A minibinder against a Planctomycetaceae ferritin/DPS domain protein

The starting design was a helical minibinder of 94 residues, modelled against a ferritin/DPS domain-containing protein from a Planctomycetaceae bacterium. All structures and outcomes here were computed, so any change in binding is a prediction and not a measurement.

Target sequence: MAETKISSQLNDLLIQIGRSFLQYVDESWPWVSTAEQESRQTLEDLAANQRESVGALARLLNEYGHFIDFGTYPTVYTSLHYVDVEFLLDQLEQNQAMIVKVCESTATTVQSDSVSANLLRDIAIAEQRRLDELRKLAAK

Starting binder sequence: SRLSARARRELRRLFDRLFDALRRVFGDNGGDESNLKKIDEFKAAFDDKVSSGPDDVESYRKLNRKVSKYFFFRFQNALIYILSYDIFEVLRAA

The binder met a mostly helical face of the target with its third and fourth helices and the loop between them. On helix 3, R65 lay against target A48 and formed a salt bridge with target E52, while K69 paired with target D26. Binder F72 and F73 rested on target R51 and E27, respectively. Q76, in the binder's loop, touched target F70, and A78, early in helix 4, touched target I68.

Further along helix 4, Y81 sat against target V54 and F70, and I82 against target A58, R59 and N62. Binder Y85 covered target E52, G55, A56 and R59, D86 formed a salt bridge with target R59, and F88 leaned on target E52. Each round of mutations was built on and compared with the best design so far, called the template.

Round 1. A21→L, in binder helix 1, left the ranking essentially unchanged. Neither the alanine nor the larger leucine made a lasting contact with the target, so the added hydrophobic bulk had nothing to offer the interface. The starting design remained the template.

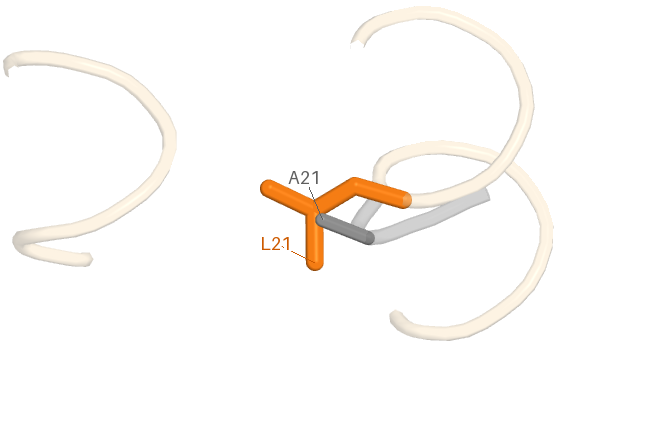
A21→L in close-up, with the old side chain in gray and the new one in orange; target residues, blue in these views, are too distant to be drawn here. In every panel, a dashed line is a polar contact in that particular model; the text goes by what most predictions agree on, which may be fewer bonds.

Round 2. F73→M, I82→Q and Y85→M together were predicted to destabilize the complex severely. The mutant could not be placed on the target with confidence, so its contacts were unknown. In the template, these side chains had covered target E27 and the helical stretch from E52 to N62. Trading aromatic rings and a branched hydrophobe for flexible chains may have loosened the fit, but no single mutation could be blamed. None was kept.

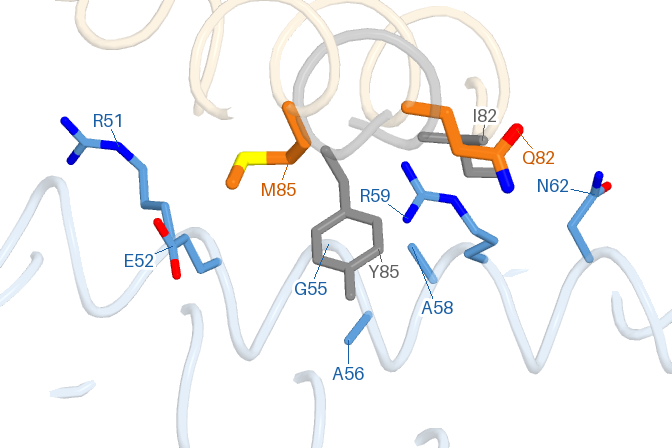
Y85→M and I82→Q, with target residues including E52, G55, A56, A58, R59 and N62.

Round 3. The combination of F72→H, Q76→F and A78→Q ranked lower than the template. Again the position of the binder was too uncertain to read new contacts from. The original residues had touched target R51, F70 and I68, respectively. Histidine offers a smaller, more polar ring than phenylalanine, and the other mutations added bulk in and beside the binder's loop. Any of these might have disturbed the fit, and the set was dropped.

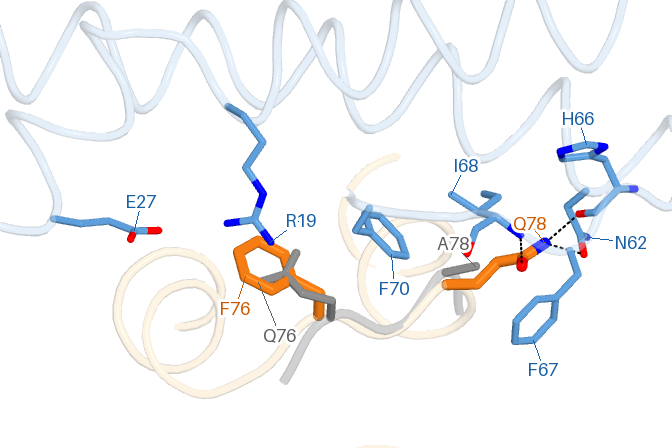
A78→Q and Q76→F, with target residues including R19, I68 and F70.

Round 4. Q76→P, in the loop between binder helices 3 and 4, was computed to be favorable. Proline lay against target F70 just as glutamine had, so a new partner did not account for the gain. Its nonpolar ring generally suits an aromatic neighbor, and its restricted backbone may have steadied the turn between the contacting helices. This design became the template.

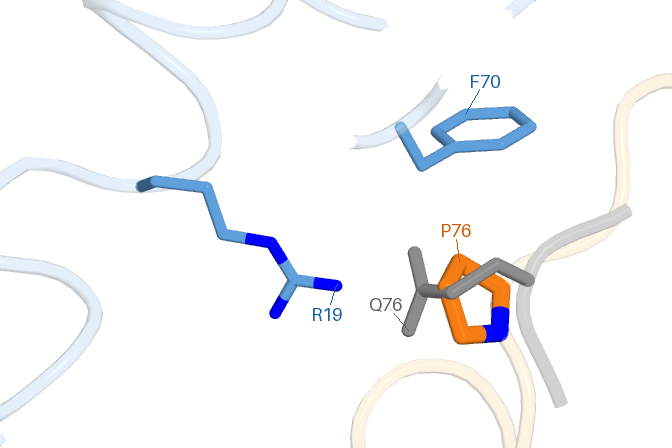
Q76→P, shown with target R19 and F70.

Round 5. E33→P, S52→R and R65→D were expected to hurt binding when made together. Binder positions 33, in helix 2, and 52, in a loop, stayed clear of the target before and after. At position 65, aspartate lost the salt bridge to target E52 and only grazed target A48. That charge reversal was the most visible suspect, although a proline in a helix could also have strained the binder. The template was retained.

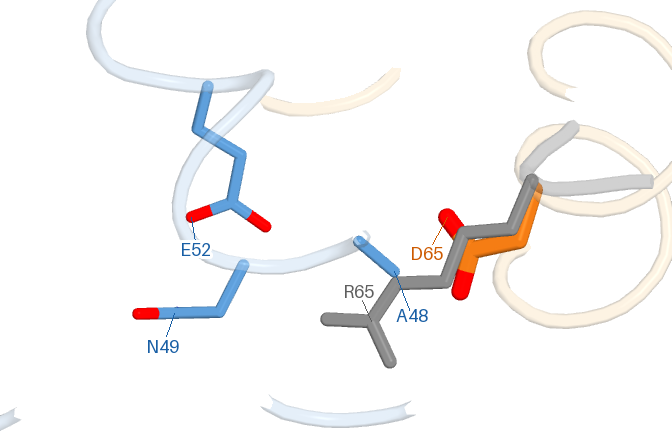
R65→D beside target A48, N49 and E52.

Round 6. With R9→A, F75→L and Y85→A, the design ranked far lower. Binder positions 9 and 75 had no persistent target contact in either form. Y85 had covered target G55, A56 and R59 in the template, whereas alanine merely brushed target E52 and G55.

The rest of the interface shifted too. Binder R65 exchanged target E52 for D45 as its salt-bridge partner, and I82 lost target N62. Binder K69 left target R51 and hydrogen-bonded to the backbone of target D26, while Y81 picked up target R51. Removing the tyrosine ring was a plausible cause, though this round did not isolate it. The mutations were discarded.

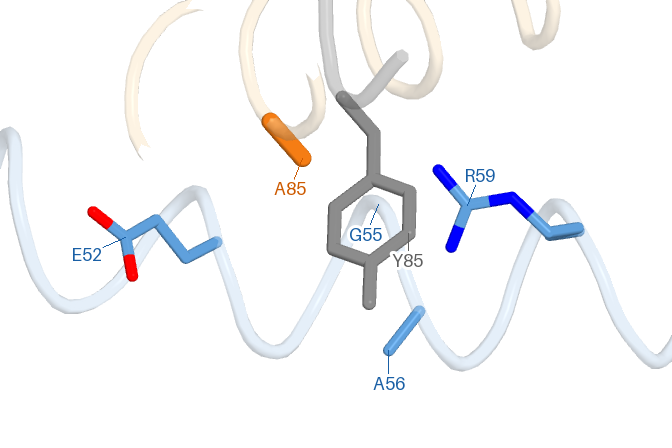
Y85→A, with target E52, G55, A56 and R59.

Round 7. F73→A alone, in binder helix 3, was computed to be strongly unfavorable. Alanine still touched target E27, and its backbone gained a hydrogen bond to target R19, but this evidently did not make up for the ring. A phenylalanine can cover the nonpolar stem of a glutamate far more fully than a methyl group can, which may explain the loss. F73 stayed.

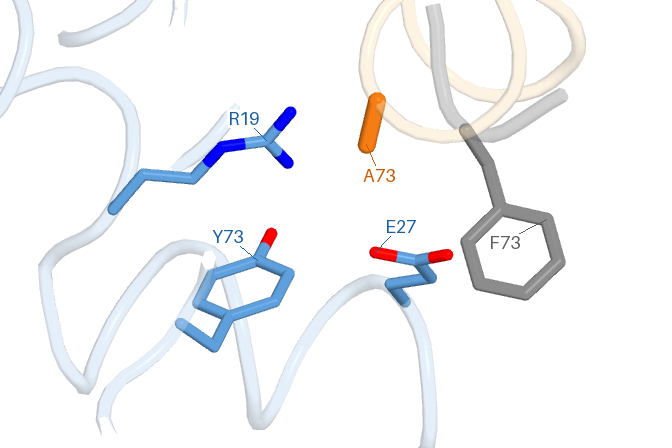
F73→A, with target R19, E27 and Y73.

Round 8. R92→K, near the end of binder helix 4, was expected neither to help nor to hurt. The mutation preserved the positive charge, and neither side chain engaged the target consistently in this setting. It was not adopted.

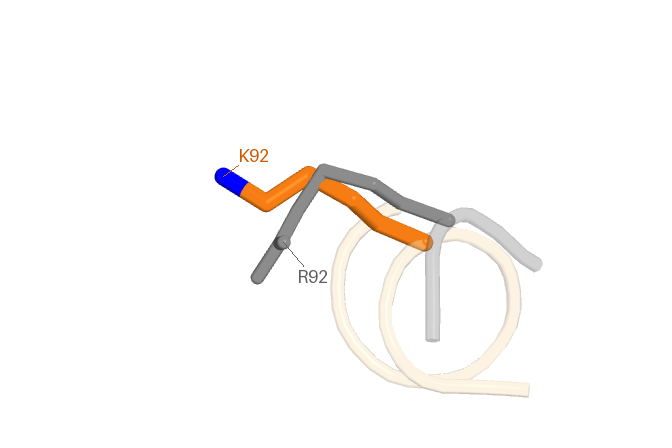
R92→K, with no target residue near enough to be drawn.

Round 9. On its own, R65→D was predicted to destabilize the complex. Arginine had reached across target A48 to pair with target E52. The short aspartate made only glancing contact with target A48 and R51, and put a negative charge in a region where the target carries acidic E52 and D45. This mutation was therefore enough to lower the ranking without its companions from round 5. The template kept R65.

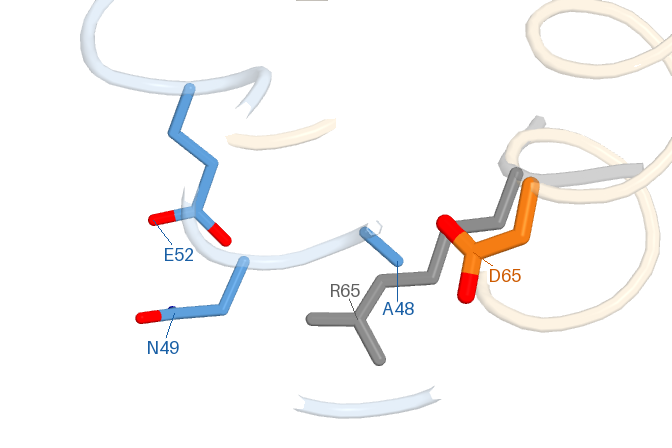
The single mutation R65→D, with target A48, N49 and E52.

Round 10. F73→P, P76→Q and Y85→S, taken together, were expected to hurt binding badly. No reliable arrangement of the complex emerged. The set removed the rings that had rested on target E27 and on target G55, A56 and R59, and undid the gain of round 4 beside target F70. Proline could also have distorted binder helix 3. With so many possible causes, the loss could not be apportioned, and nothing was carried forward.

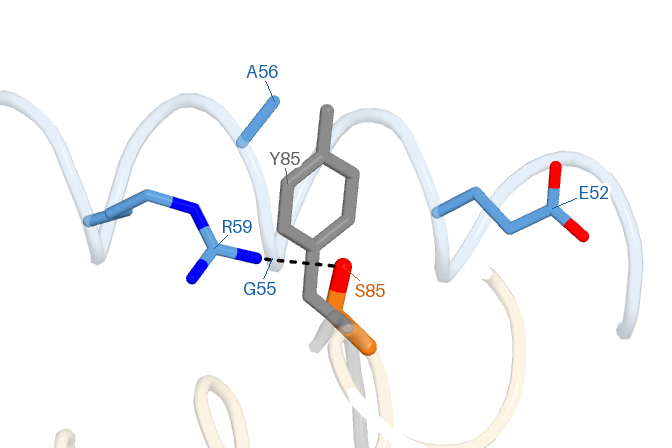
Y85→S, shown against target E52, G55, A56 and R59.

Round 11. F73→H ranked far below the template. Histidine maintained the contact with target E27 and added one with target Q23, so a simple loss of contacts did not explain the result. Its ring is smaller and more polar than that of phenylalanine and costs more to remove from water. Read with round 7, this suggested that the position needed a broad nonpolar surface, even opposite a charged target residue. The phenylalanine was retained.

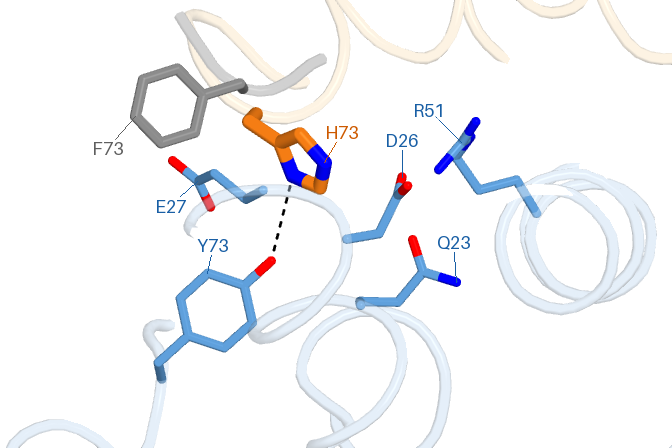
F73→H among target Q23, D26, E27, R51 and Y73.

Round 12. A5→R, R65→H and P76→Q were computed to be unfavorable as a group. Position 5, in binder helix 1, remained away from the target. Histidine at 65 still lay against target A48, but formed a hydrogen bond with target E52 in place of the salt bridge, as fits a mostly uncharged side chain. Glutamine at 76 still touched target F70. Because round 4 had already favored proline there, the reversion probably contributed, and the cost of histidine itself remained unclear. The template did not change.

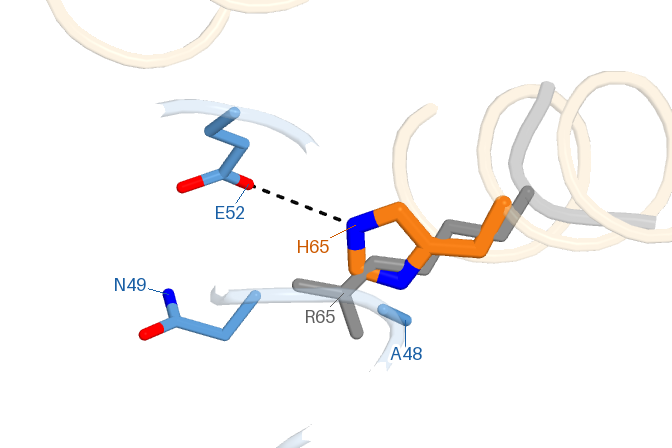
R65→H near target A48, N49 and E52.

Round 13. A78→F, Y85→F and F88→Y, all in binder helix 4, were predicted to destabilize the complex greatly. The binder's placement was too doubtful to show what the new rings touched. In the template, A78 sat against target F70, where a much larger side chain might not have fitted. The other mutations removed a hydroxyl from the ring over target G55, A56 and R59 and added one beside target E52. The result did not establish whether Y85 needed its hydroxyl, and the set was rejected.

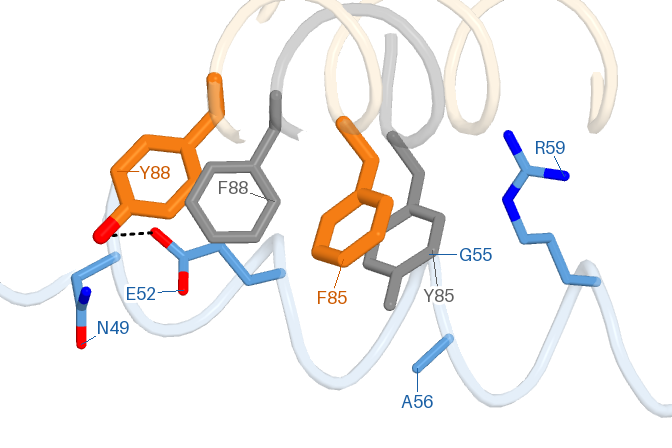
Y85→F and F88→Y, with target N49, E52, G55, A56 and R59.

Round 14. Y85→A by itself ranked far lower. Alanine touched target E52 but gave up the tyrosine's cover of target G55, A56 and R59. The wider rearrangement of round 6 returned: binder R65 switched from target E52 to D45, I82 lost target N62, Y81 gained target R51, and K69 left R51 and bonded to the backbone of target D26.

This mutation was thus sufficient for a large predicted loss. Glycine and alanine leave a shallow, open patch on a helix, and the tyrosine ring probably filled that patch on the target and held the binder in register. Y85 was kept.

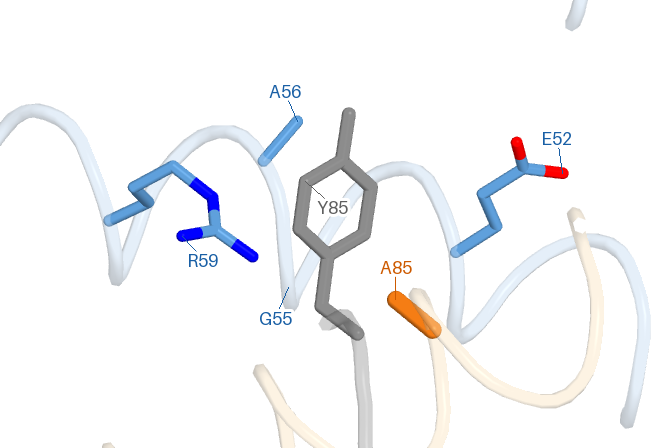
The single mutation Y85→A, with target E52, G55, A56 and R59.

Round 15. F73→G was expected to hurt binding, though less severely than alanine or histidine at the same position. With no side chain, the residue scarcely reached target E27. All of these replacements were consistent with a preference for a large nonpolar ring, but the contacts did not explain why glycine cost the least. The template again kept F73.

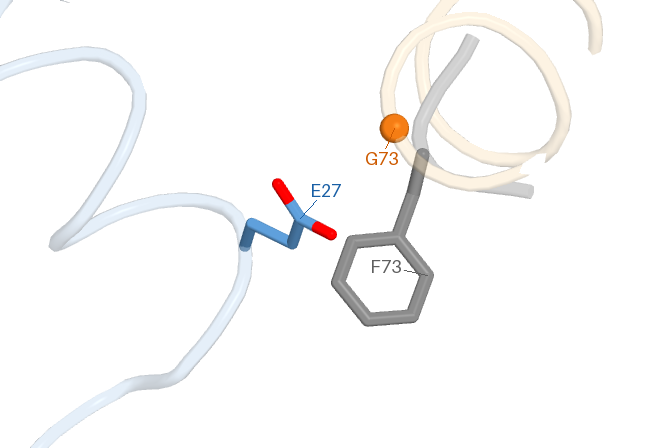
F73→G opposite target E27.

Round 16. N29→Q, F88→A and R92→K together were predicted to stabilize the complex substantially. Position 29, in binder helix 1, stayed out of the interface. Alanine at 88 remained in contact with target E52, and lysine at 92, a helical turn further on, now formed a salt bridge with that glutamate. Binder Y81 also gained contact with target G55.

R92→K alone had been neutral and had formed no such bridge in round 8. One reading is that removing the bulky ring at 88 gave the lysine access to target E52. Neither F88→A nor N29→Q was tested alone, however, so the credit belonged to the combination. This design became the template.

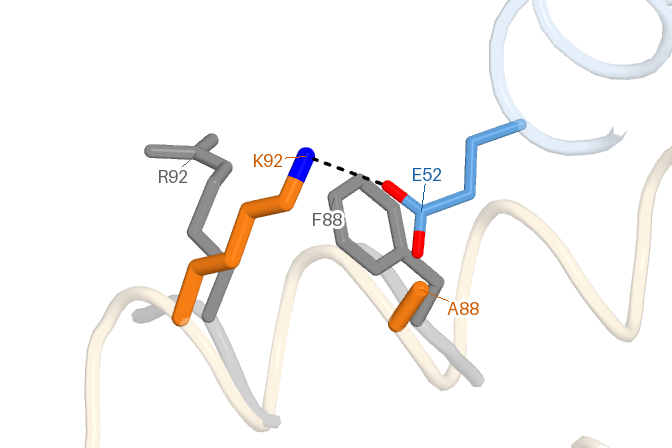
F88→A and R92→K, shown with target E52.

Round 17. Y81→F, Y85→Q and K92→A were jointly computed to be highly unfavorable. Phenylalanine at 81 held on to target V54 and G55 but exchanged target F70 for R51. Glutamine at 85 touched only target G55, losing E52 and A56, and alanine at 92 no longer reached the target. Binder R65 also lost its salt bridge to target E52, and A88 its contact there. A new bridge from binder E89 to target R59 did not compensate. The loss of the ring at 85 and of the charge pairing around target E52 were both likely contributors, but could not be separated. None of the mutations was kept.

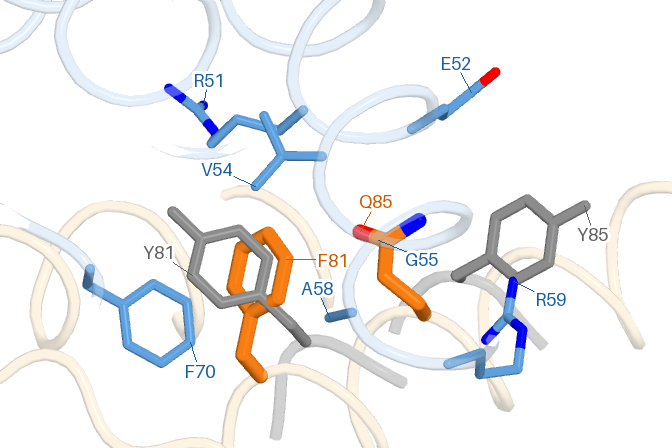
Y81→F and Y85→Q, with target residues including R51, E52, V54, G55 and F70.

The best design overall came from round 16 and carried N29→Q, Q76→P, F88→A and R92→K. It ranked far higher than the starting design, and its interface was predicted with confidence.

Final binder sequence: SRLSARARRELRRLFDRLFDALRRVFGDQGGDESNLKKIDEFKAAFDDKVSSGPDDVESYRKLNRKVSKYFFFRFPNALIYILSYDIAEVLKAA

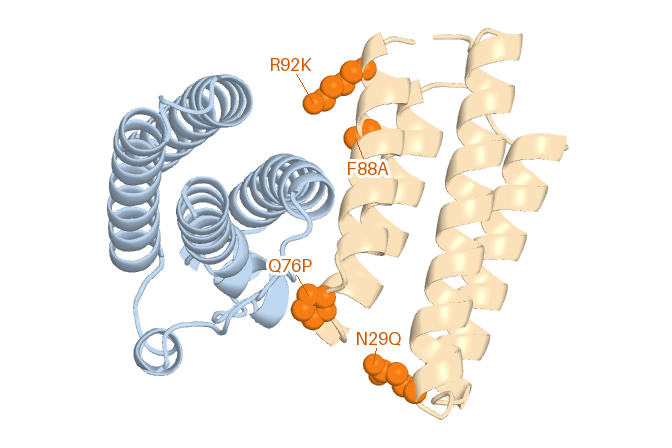
The whole final complex, with the target in pale blue, the binder in pale orange and the side chains that differ from the start as orange spheres.

For this target, the predictions favored large aromatic side chains at two binder positions: tyrosine at 85, over target G55 and A56, and phenylalanine at 73, against target D26 and E27. They also favored proline at binder position 76, beside target F70, and long, positively charged side chains around target E52. These were R65 on one side and K92 on the other, with the lysine helping only as part of a set that included a small residue at 88. Binder E89 remained close to target E52, a possible repulsion that was never tested.

The remaining interface came from binder Y81 and I82 on the target surface from V54 to N62, F72 on target R51, and salt bridges from K69 to target D26 and from D86 to target R59. None of these was mutated alone, so their individual worth was less certain. The predictions argued against shrinking the ring at 85, putting a small or polar residue at 73, or placing a negative charge at 65, even where the replacement brought new contacts.